The starting design was an 84-residue helical minibinder that laid its fourth and fifth helices against a KTSC domain-containing protein, covering a mostly helical patch and the loops beside it. Every structure and every verdict on binding here came from computation, and none was measured.

Target: MERYGNLGGNSNVARYEISADSIIVEFGDGSQYLYDGTRPGQESVADLQRFARAGQGLNSYISRVVRKNYARKLR

Starting design: QLKKFSFEVVVEKSYEIFKKKGKGNKKLQKSFEKLLELAKKNPKIASKDLSLDEVMDIAAEAVPDDDNLLKALFFFLMLFFEQN

In silico complex, binder last:
């Protein structure tokens, strides 16, 4: 998994792993969530990938738009 | 690289990007106008440099709770941060 840039300095996102059609996000407490084309859907996965690479906005996008619409909790 | 800007700057510049690219989305246009009004009426919000997440959270509280609207709004806020 890659380290999240956290350019704002106060995000709870720690790491991420981008795949072709999915993303795994790890939070500071070690929890991990899979987001894919089933949940939340491919349009949101593309947004998640873009925010992850940008190093800002990922936590707010998840909390405000995606919420609990992940495909699977991995940890 | 420090990535913080005042709420007003982010909203103003993101709205300029929207005007160039976001043709015909009246709901998003109204949301930008609400956010600009909020910034002008609330100097305390406008006085501090904020991260993208902080701007997104303030904006999400001020506009209708509509997932498609928030997706579009957040996209333009992010575009400003990417360009600056």
């Amino acid at each position: 998994m890659e380290r999240y840039g956290n350019l704002g300095g106060n995000s709870n996102v720690a790491r991420y792993e981008i795949s072709a059609d999915s993303i795994i996000v790890e939070f500071g407490d070690g929890s991990q969530y899979l987001y894919d084309g089933t949940r939340p859907g491919q349009e949101s996965v593309a947004d998640l990938q873009r925010f992850a690479r940008a190093g800002q906005g990922l936590n707010s996008y998840i909390s405000r738009v995606v919420r609990k619409n992940y495909a699977r909790k991995l940890r | 690289q420090l990535k913080k800007f005042s709420f007003e700057v982010v909203v103003e510049k993101s709205y300029e990007i929207f005007k160039k690219k976001g043709k015909g989305n009246k709901k998003l246009q109204k949301s930008f106008e609400k956010l600009l009004e909020l910034a002008k009426k609330n100097p305390k919000i406008a006085s501090k440099d904020l991260s993208l997440d902080e701007v997104m959270d303030i904006a999400a509280e001020a506009v209708p709770d509509d997932d498609n609207l928030l997706k579009a709004l957040f996209f333009f806020l992010m575009l400003f941060f990417e360009q600056n």

On the binder's helix 4, Leu52 and Met56 lay against target Phe51 and Gly57, Asp53 hydrogen-bonded to target Ser60, and Asp57 and Glu61 both paired with target Arg64. Helix 5 added a largely hydrophobic face over target Arg50, Phe51, Tyr61 and Val65. Each step mutated the best design so far, the parent.

The first step, E61Y, replaced one of the acids paired with target Arg64. The predicted verdict was strongly destabilizing for binding. The variant could not be placed reliably on the target, perhaps because a neutral ring was no substitute for a carboxylate beside that arginine.

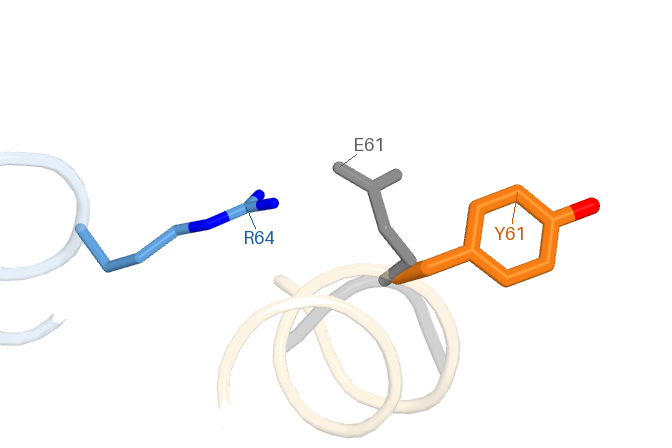
E61Y overlaid on the parent's pose near target Arg64, with the old side chain gray, the new one orange and target residues blue. Throughout, dashed lines are the polar contacts of just the one model drawn; only those that persist from model to model count as bonds in the text.

K71R+M78F changed two residues on helix 5. Binder Lys71 had hydrogen-bonded to target Ser44 and leaned on Tyr61 and Val65, while binder Met78 lay against target Arg50 and Phe51. As a result of the pair, predicted affinity increased, and this became the parent. The arginine kept the hydrophobic contacts and formed salt bridges with target Glu43 and Asp47, and the phenylalanine extended its packing to target Ala54, though binder Glu82 lost a salt bridge to target Arg50. Either charge pairing or fuller packing could have helped; this step could not separate them.

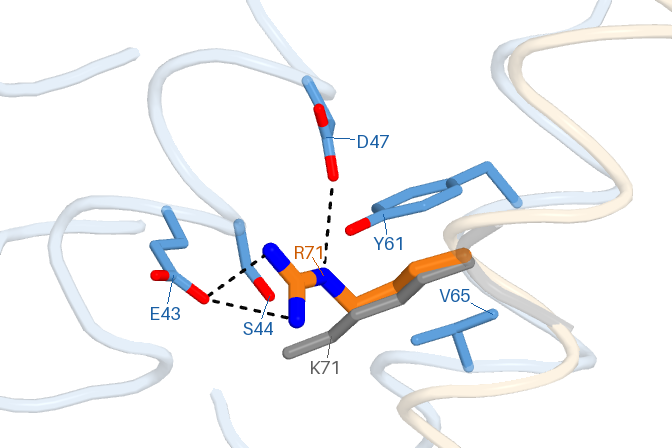
K71R with target Glu43, Ser44, Asp47, Tyr61 and Val65.

M56G removed a helix 4 side chain nestled among target Phe51, Gly57, Ser60 and Tyr61. The prediction: a far worse binder. Glycine only grazed target Ser60, and binder Asp53 lost a hydrogen bond to that serine. The mutation probably hollowed out the middle of the interface and may also have loosened the helix.

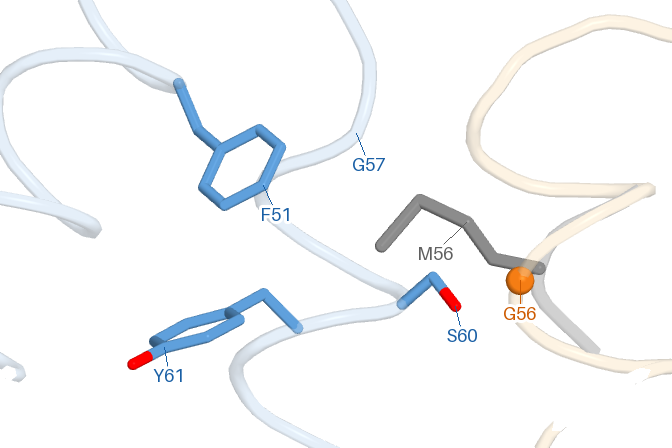
M56G with target Phe51, Gly57, Ser60 and Tyr61.

F81Y added a hydroxyl to the helix 5 ring resting on target Gln56. The modelled interaction was essentially undisturbed, and the parent was retained. Tyrosine rested on the same glutamine, suggesting that the ring made the contact and the hydroxyl added little.

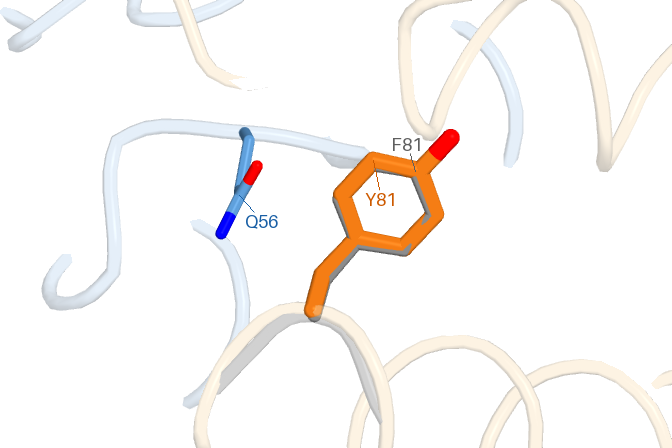
F81Y with target Gln56.

K3A shortened a lysine in the binder's N-terminal loop, whose backbone hydrogen-bonded to that of target Leu7. In the prediction, the variant looked like a much poorer binder than the parent. No dependable docking emerged. Alanine can make the same backbone bond, so that contact alone did not explain the loss.

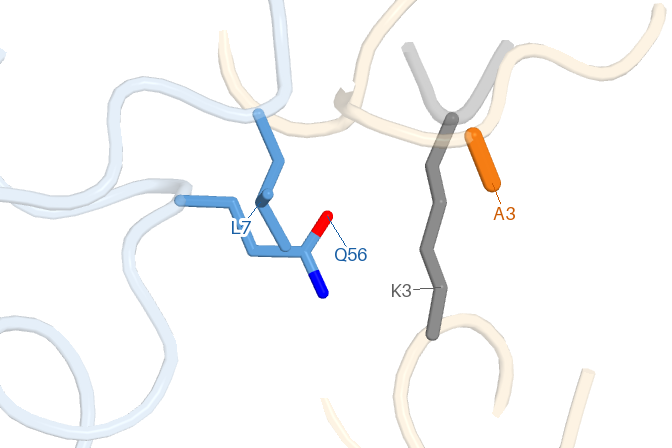
K3A overlaid on the parent's pose, with target Leu7 and Gln56.

L52W+E82N altered a helix 4 leucine lying on target Gln56 and Gly57, and a helix 5 glutamate that just brushed the same glutamine. The pair was computed to be severely destabilizing for binding. The binder's placement became uncertain. Tryptophan may have been too bulky so close to the target's backbone, but neither mutation was tested alone.

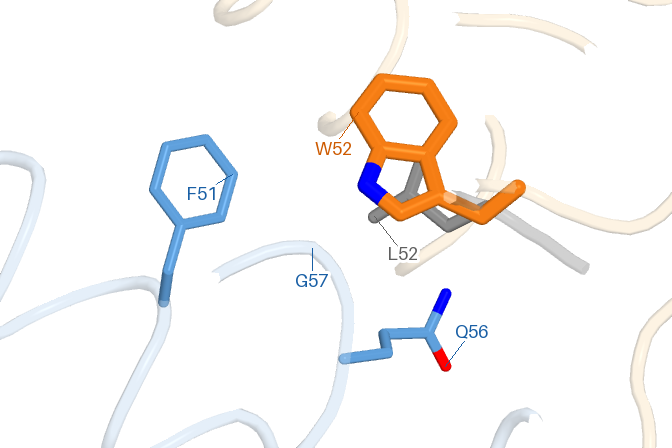
L52W with target Phe51, Gln56 and Gly57.

S51H enlarged the loop serine just before helix 4, which touched target Gly8. As a result, expected affinity fell sharply. Histidine still touched the glycine, but packing was lost between binder Glu61 and target Arg64, and between binder Arg71 and target Val65. A larger residue at this edge may have nudged both helices out of position.

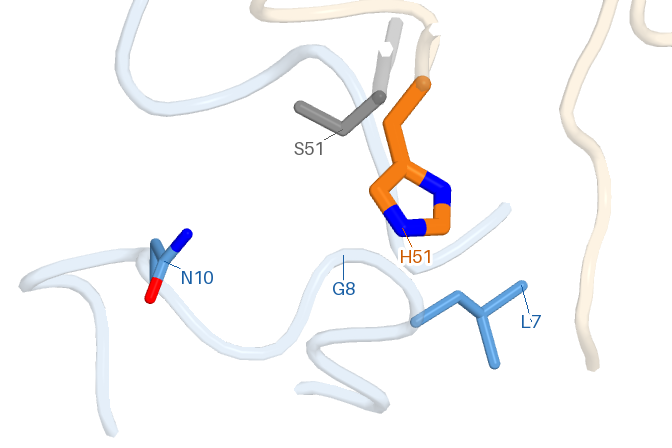
S51H with target Leu7, Gly8 and Asn10.

L70W replaced a helix 5 leucine that only skimmed target Arg64 and Val65. It gave a much worse predicted binder. Tryptophan did reach target Arg64, but binder Asp57 stopped packing against that arginine, and binder Asp53 and Met56 also gave up contacts. The new ring seemed to gain its place at the expense of helix 4.

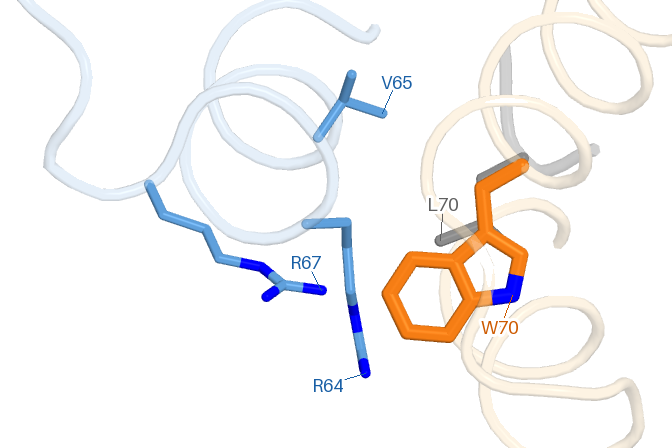
L70W with target Arg64, Val65 and Arg67.

A46G removed a methyl group from helix 3, at a position with no persistent target contact. With this mutation the modelled interaction was reinforced, and the variant became the parent. Glycine likewise stayed out of the interface. Elsewhere, binder Lys3 gained packing on target Leu7, and binder Asp65 lost its salt bridge to target Arg67. A subtle adjustment of the fold was possible, but the contacts offered no clear explanation.

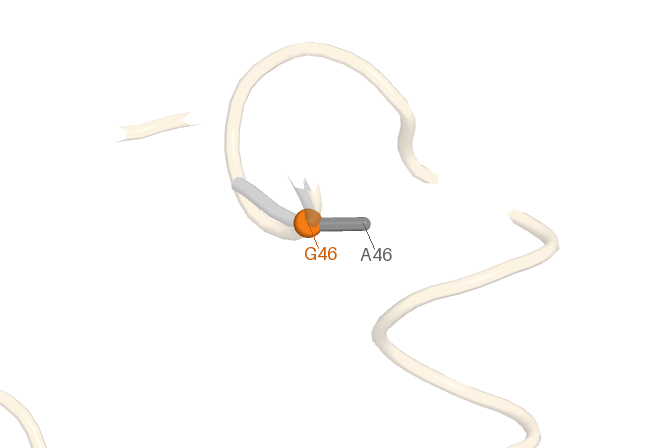
A46G, with no target residue near enough to draw.

S51N+F75D changed the serine beside target Gly8 and a helix 5 phenylalanine that, in this parent, scarcely reached target Arg50. The variant looked far weaker than the parent in predicted binding. The aspartate formed a salt bridge with target Arg50 but also sat near the like-charged Asp47. The asparagine made only glancing contact with target Gly8 and Asn10, and binder Lys3 and Glu54 lost their hydrogen bonds to that loop. Repulsion, a disturbed loop contact or both could have been responsible.

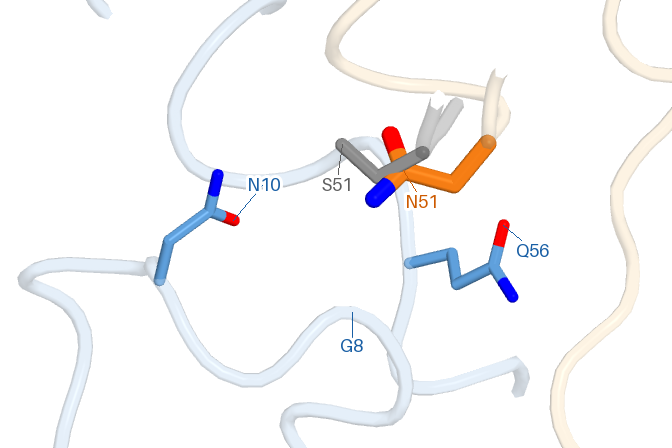
S51N with target Gly8, Asn10 and Gln56.

A60G trimmed the helix 4 alanine that lay against target Arg64. The computed effect on binding was strongly destabilizing. Glycine hardly reached the arginine, and binder Asp57 and Glu61 no longer packed against it, despite a new backbone hydrogen bond involving Asp57. The methyl probably helped seat the arginine beside its acidic partners while keeping the helix firm.

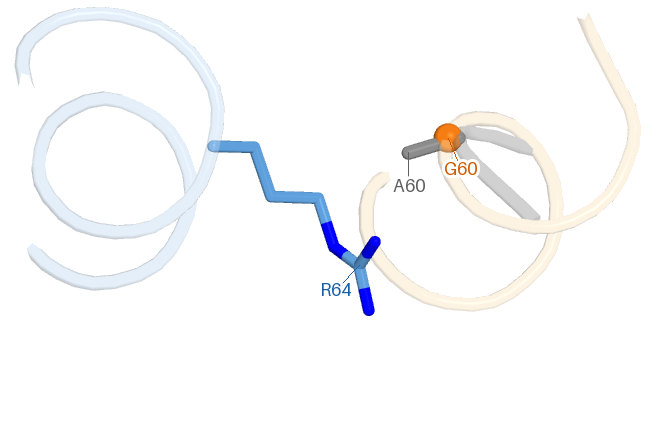
A60G with target Arg64.

E82Y replaced the helix 5 glutamate, which in this parent hydrogen-bonded to target Gln56. Predicted affinity dropped steeply as a result. Tyrosine found no lasting partner, and binder Lys3, Ser51 and Glu54 lost contacts with target Leu7, Gly8 and Asn10, respectively. The glutamate's hydrogen bond may have helped orient the binder as a whole.

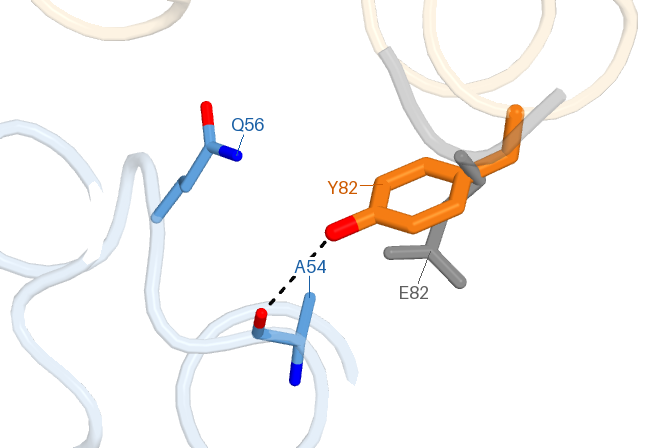
E82Y with target Ala54 and Gln56.

M56E+R71K put an acid in place of the methionine among target Phe51, Gly57, Ser60 and Tyr61, and reverted the arginine that paired with target Glu43 and lay on Tyr61 and Val65. The computed result: a far worse binder. No convincing complex formed. Burying a charge against aromatic rings seemed the likelier cause, although this step alone could not show it.

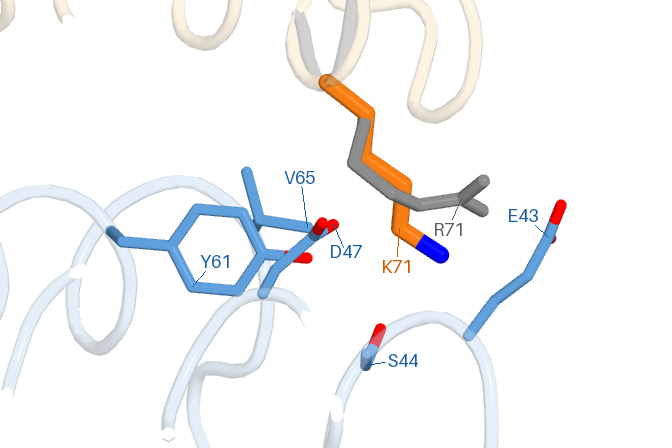
R71K overlaid on the parent's pose, with target Glu43, Ser44, Asp47, Tyr61 and Val65.

R71K was then made alone, replacing the same partner of target Glu43. It left the predicted interaction about as it was, and the parent kept its arginine. Lysine lost the salt bridge but still lay on target Tyr61 and Val65, so the bridge appeared dispensable. This pointed to M56E as the damaging mutation in the previous step, and suggested that M78F had supplied most of the earlier paired gain.

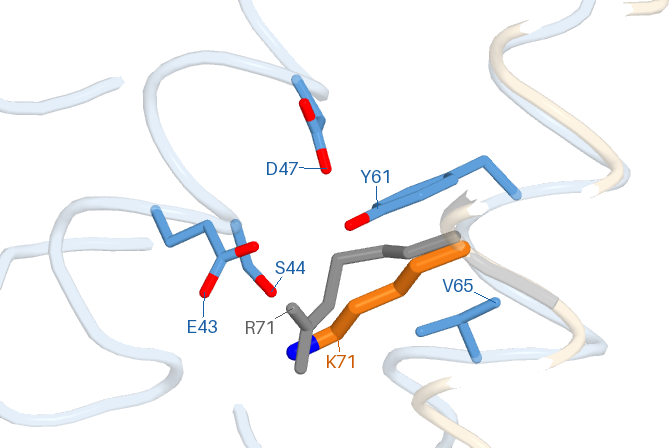
R71K with target Glu43, Ser44, Asp47, Tyr61 and Val65.

L2V+D57Q changed an N-terminal leucine in faint contact with target Leu7, Gly8 and Gly9, and the helix 4 aspartate that hydrogen-bonded to target Ser60 and paired with Arg64. The modelled variant looked like a much worse binder than the parent. Glutamine hydrogen-bonded to target Ser60, Ser63 and Arg64 but could not form the salt bridge. Valine settled on target Leu7 and Gly8, while binder Lys3 and Ser51 lost their hold there. Either the missing charge or the rearranged loop contacts could have outweighed the new hydrogen bonds.

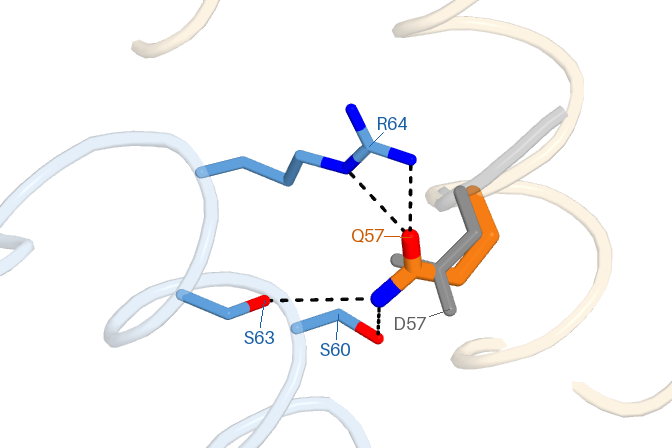
D57Q with target Ser60, Ser63 and Arg64.

E61Y came up again on the current parent, where the glutamate both packed and paired with target Arg64. The predicted verdict was once more heavily destabilizing for binding. Again no trustworthy placement emerged, suggesting that the gains elsewhere had not relieved the need for this acid.

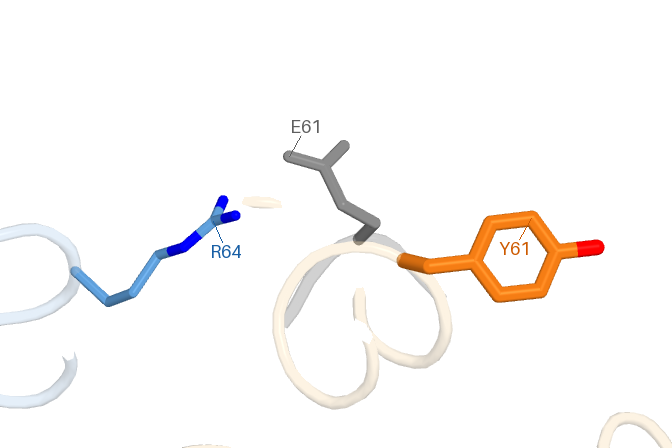
E61Y overlaid on the parent's pose, with target Arg64.

D57F+F74Y replaced the aspartate serving target Ser60 and Arg64, and added a hydroxyl to the helix 5 ring lying on target Arg64 and Val65. As a result, computed affinity decreased greatly. The binder had no well-defined position on the target. Losing the acid would fit the outcome of the variant carrying D57Q, but neither step isolated it, and a poorly accommodated hydroxyl could also have contributed.

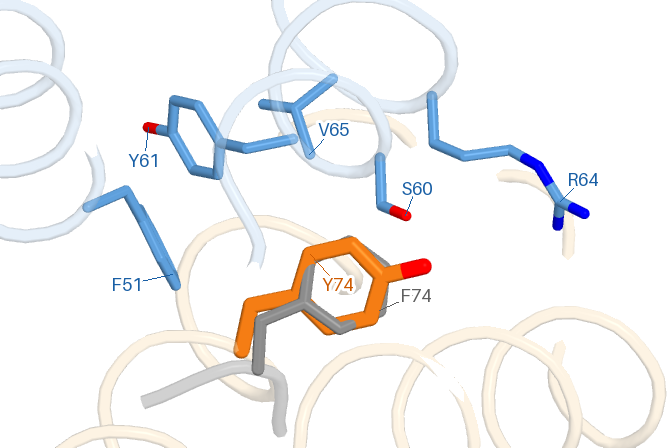
F74Y overlaid on the parent's pose, with target Phe51, Ser60, Tyr61, Arg64 and Val65.

The best design overall carried A46G+K71R+M78F. It was predicted to bind far better than the start, with a confidently modelled interface.

Final design: QLKKFSFEVVVEKSYEIFKKKGKGNKKLQKSFEKLLELAKKNPKIGSKDLSLDEVMDIAAEAVPDDDNLLRALFFFLFLFFEQN

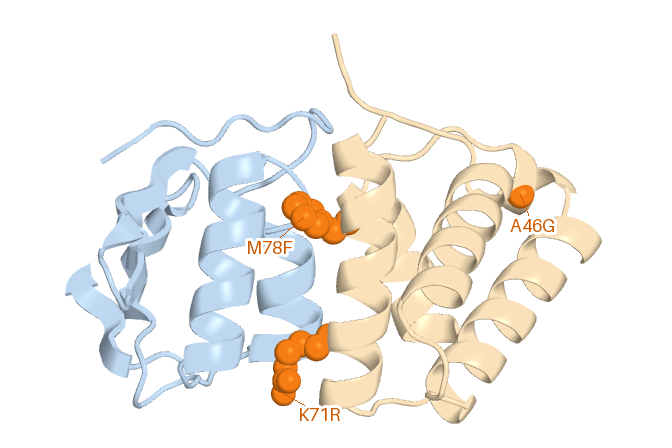
The final complex, with the target pale blue, the binder pale orange and the side chains that differ from the start as orange spheres.

Taken together, the predictions favored a hydrophobic center flanked by acids. Over target Phe51 and its neighbors, they favored binder Met56 and, by inference, an aromatic ring at position 78, with Leu52 alongside. Around target Ser60 and Arg64, the favored design kept binder Asp53, Asp57 and Glu61, with Ala60 and Phe74 supporting the arginine. Binder position 71 accepted either long basic residue across target Tyr61 and Val65, and position 81 accepted phenylalanine or tyrosine. At the edges, the predictions preferred binder Lys3 and a small Ser51 against the target's N-terminal loop, and binder Glu82 near target Gln56. They disfavored glycine or a buried charge at binder position 56, glycine at 60, variants lacking either acid paired with target Arg64, and bulky rings at binder positions 51, 70 and 82. Glycine helped only at binder position 46, away from the interface, for reasons the contacts did not reveal.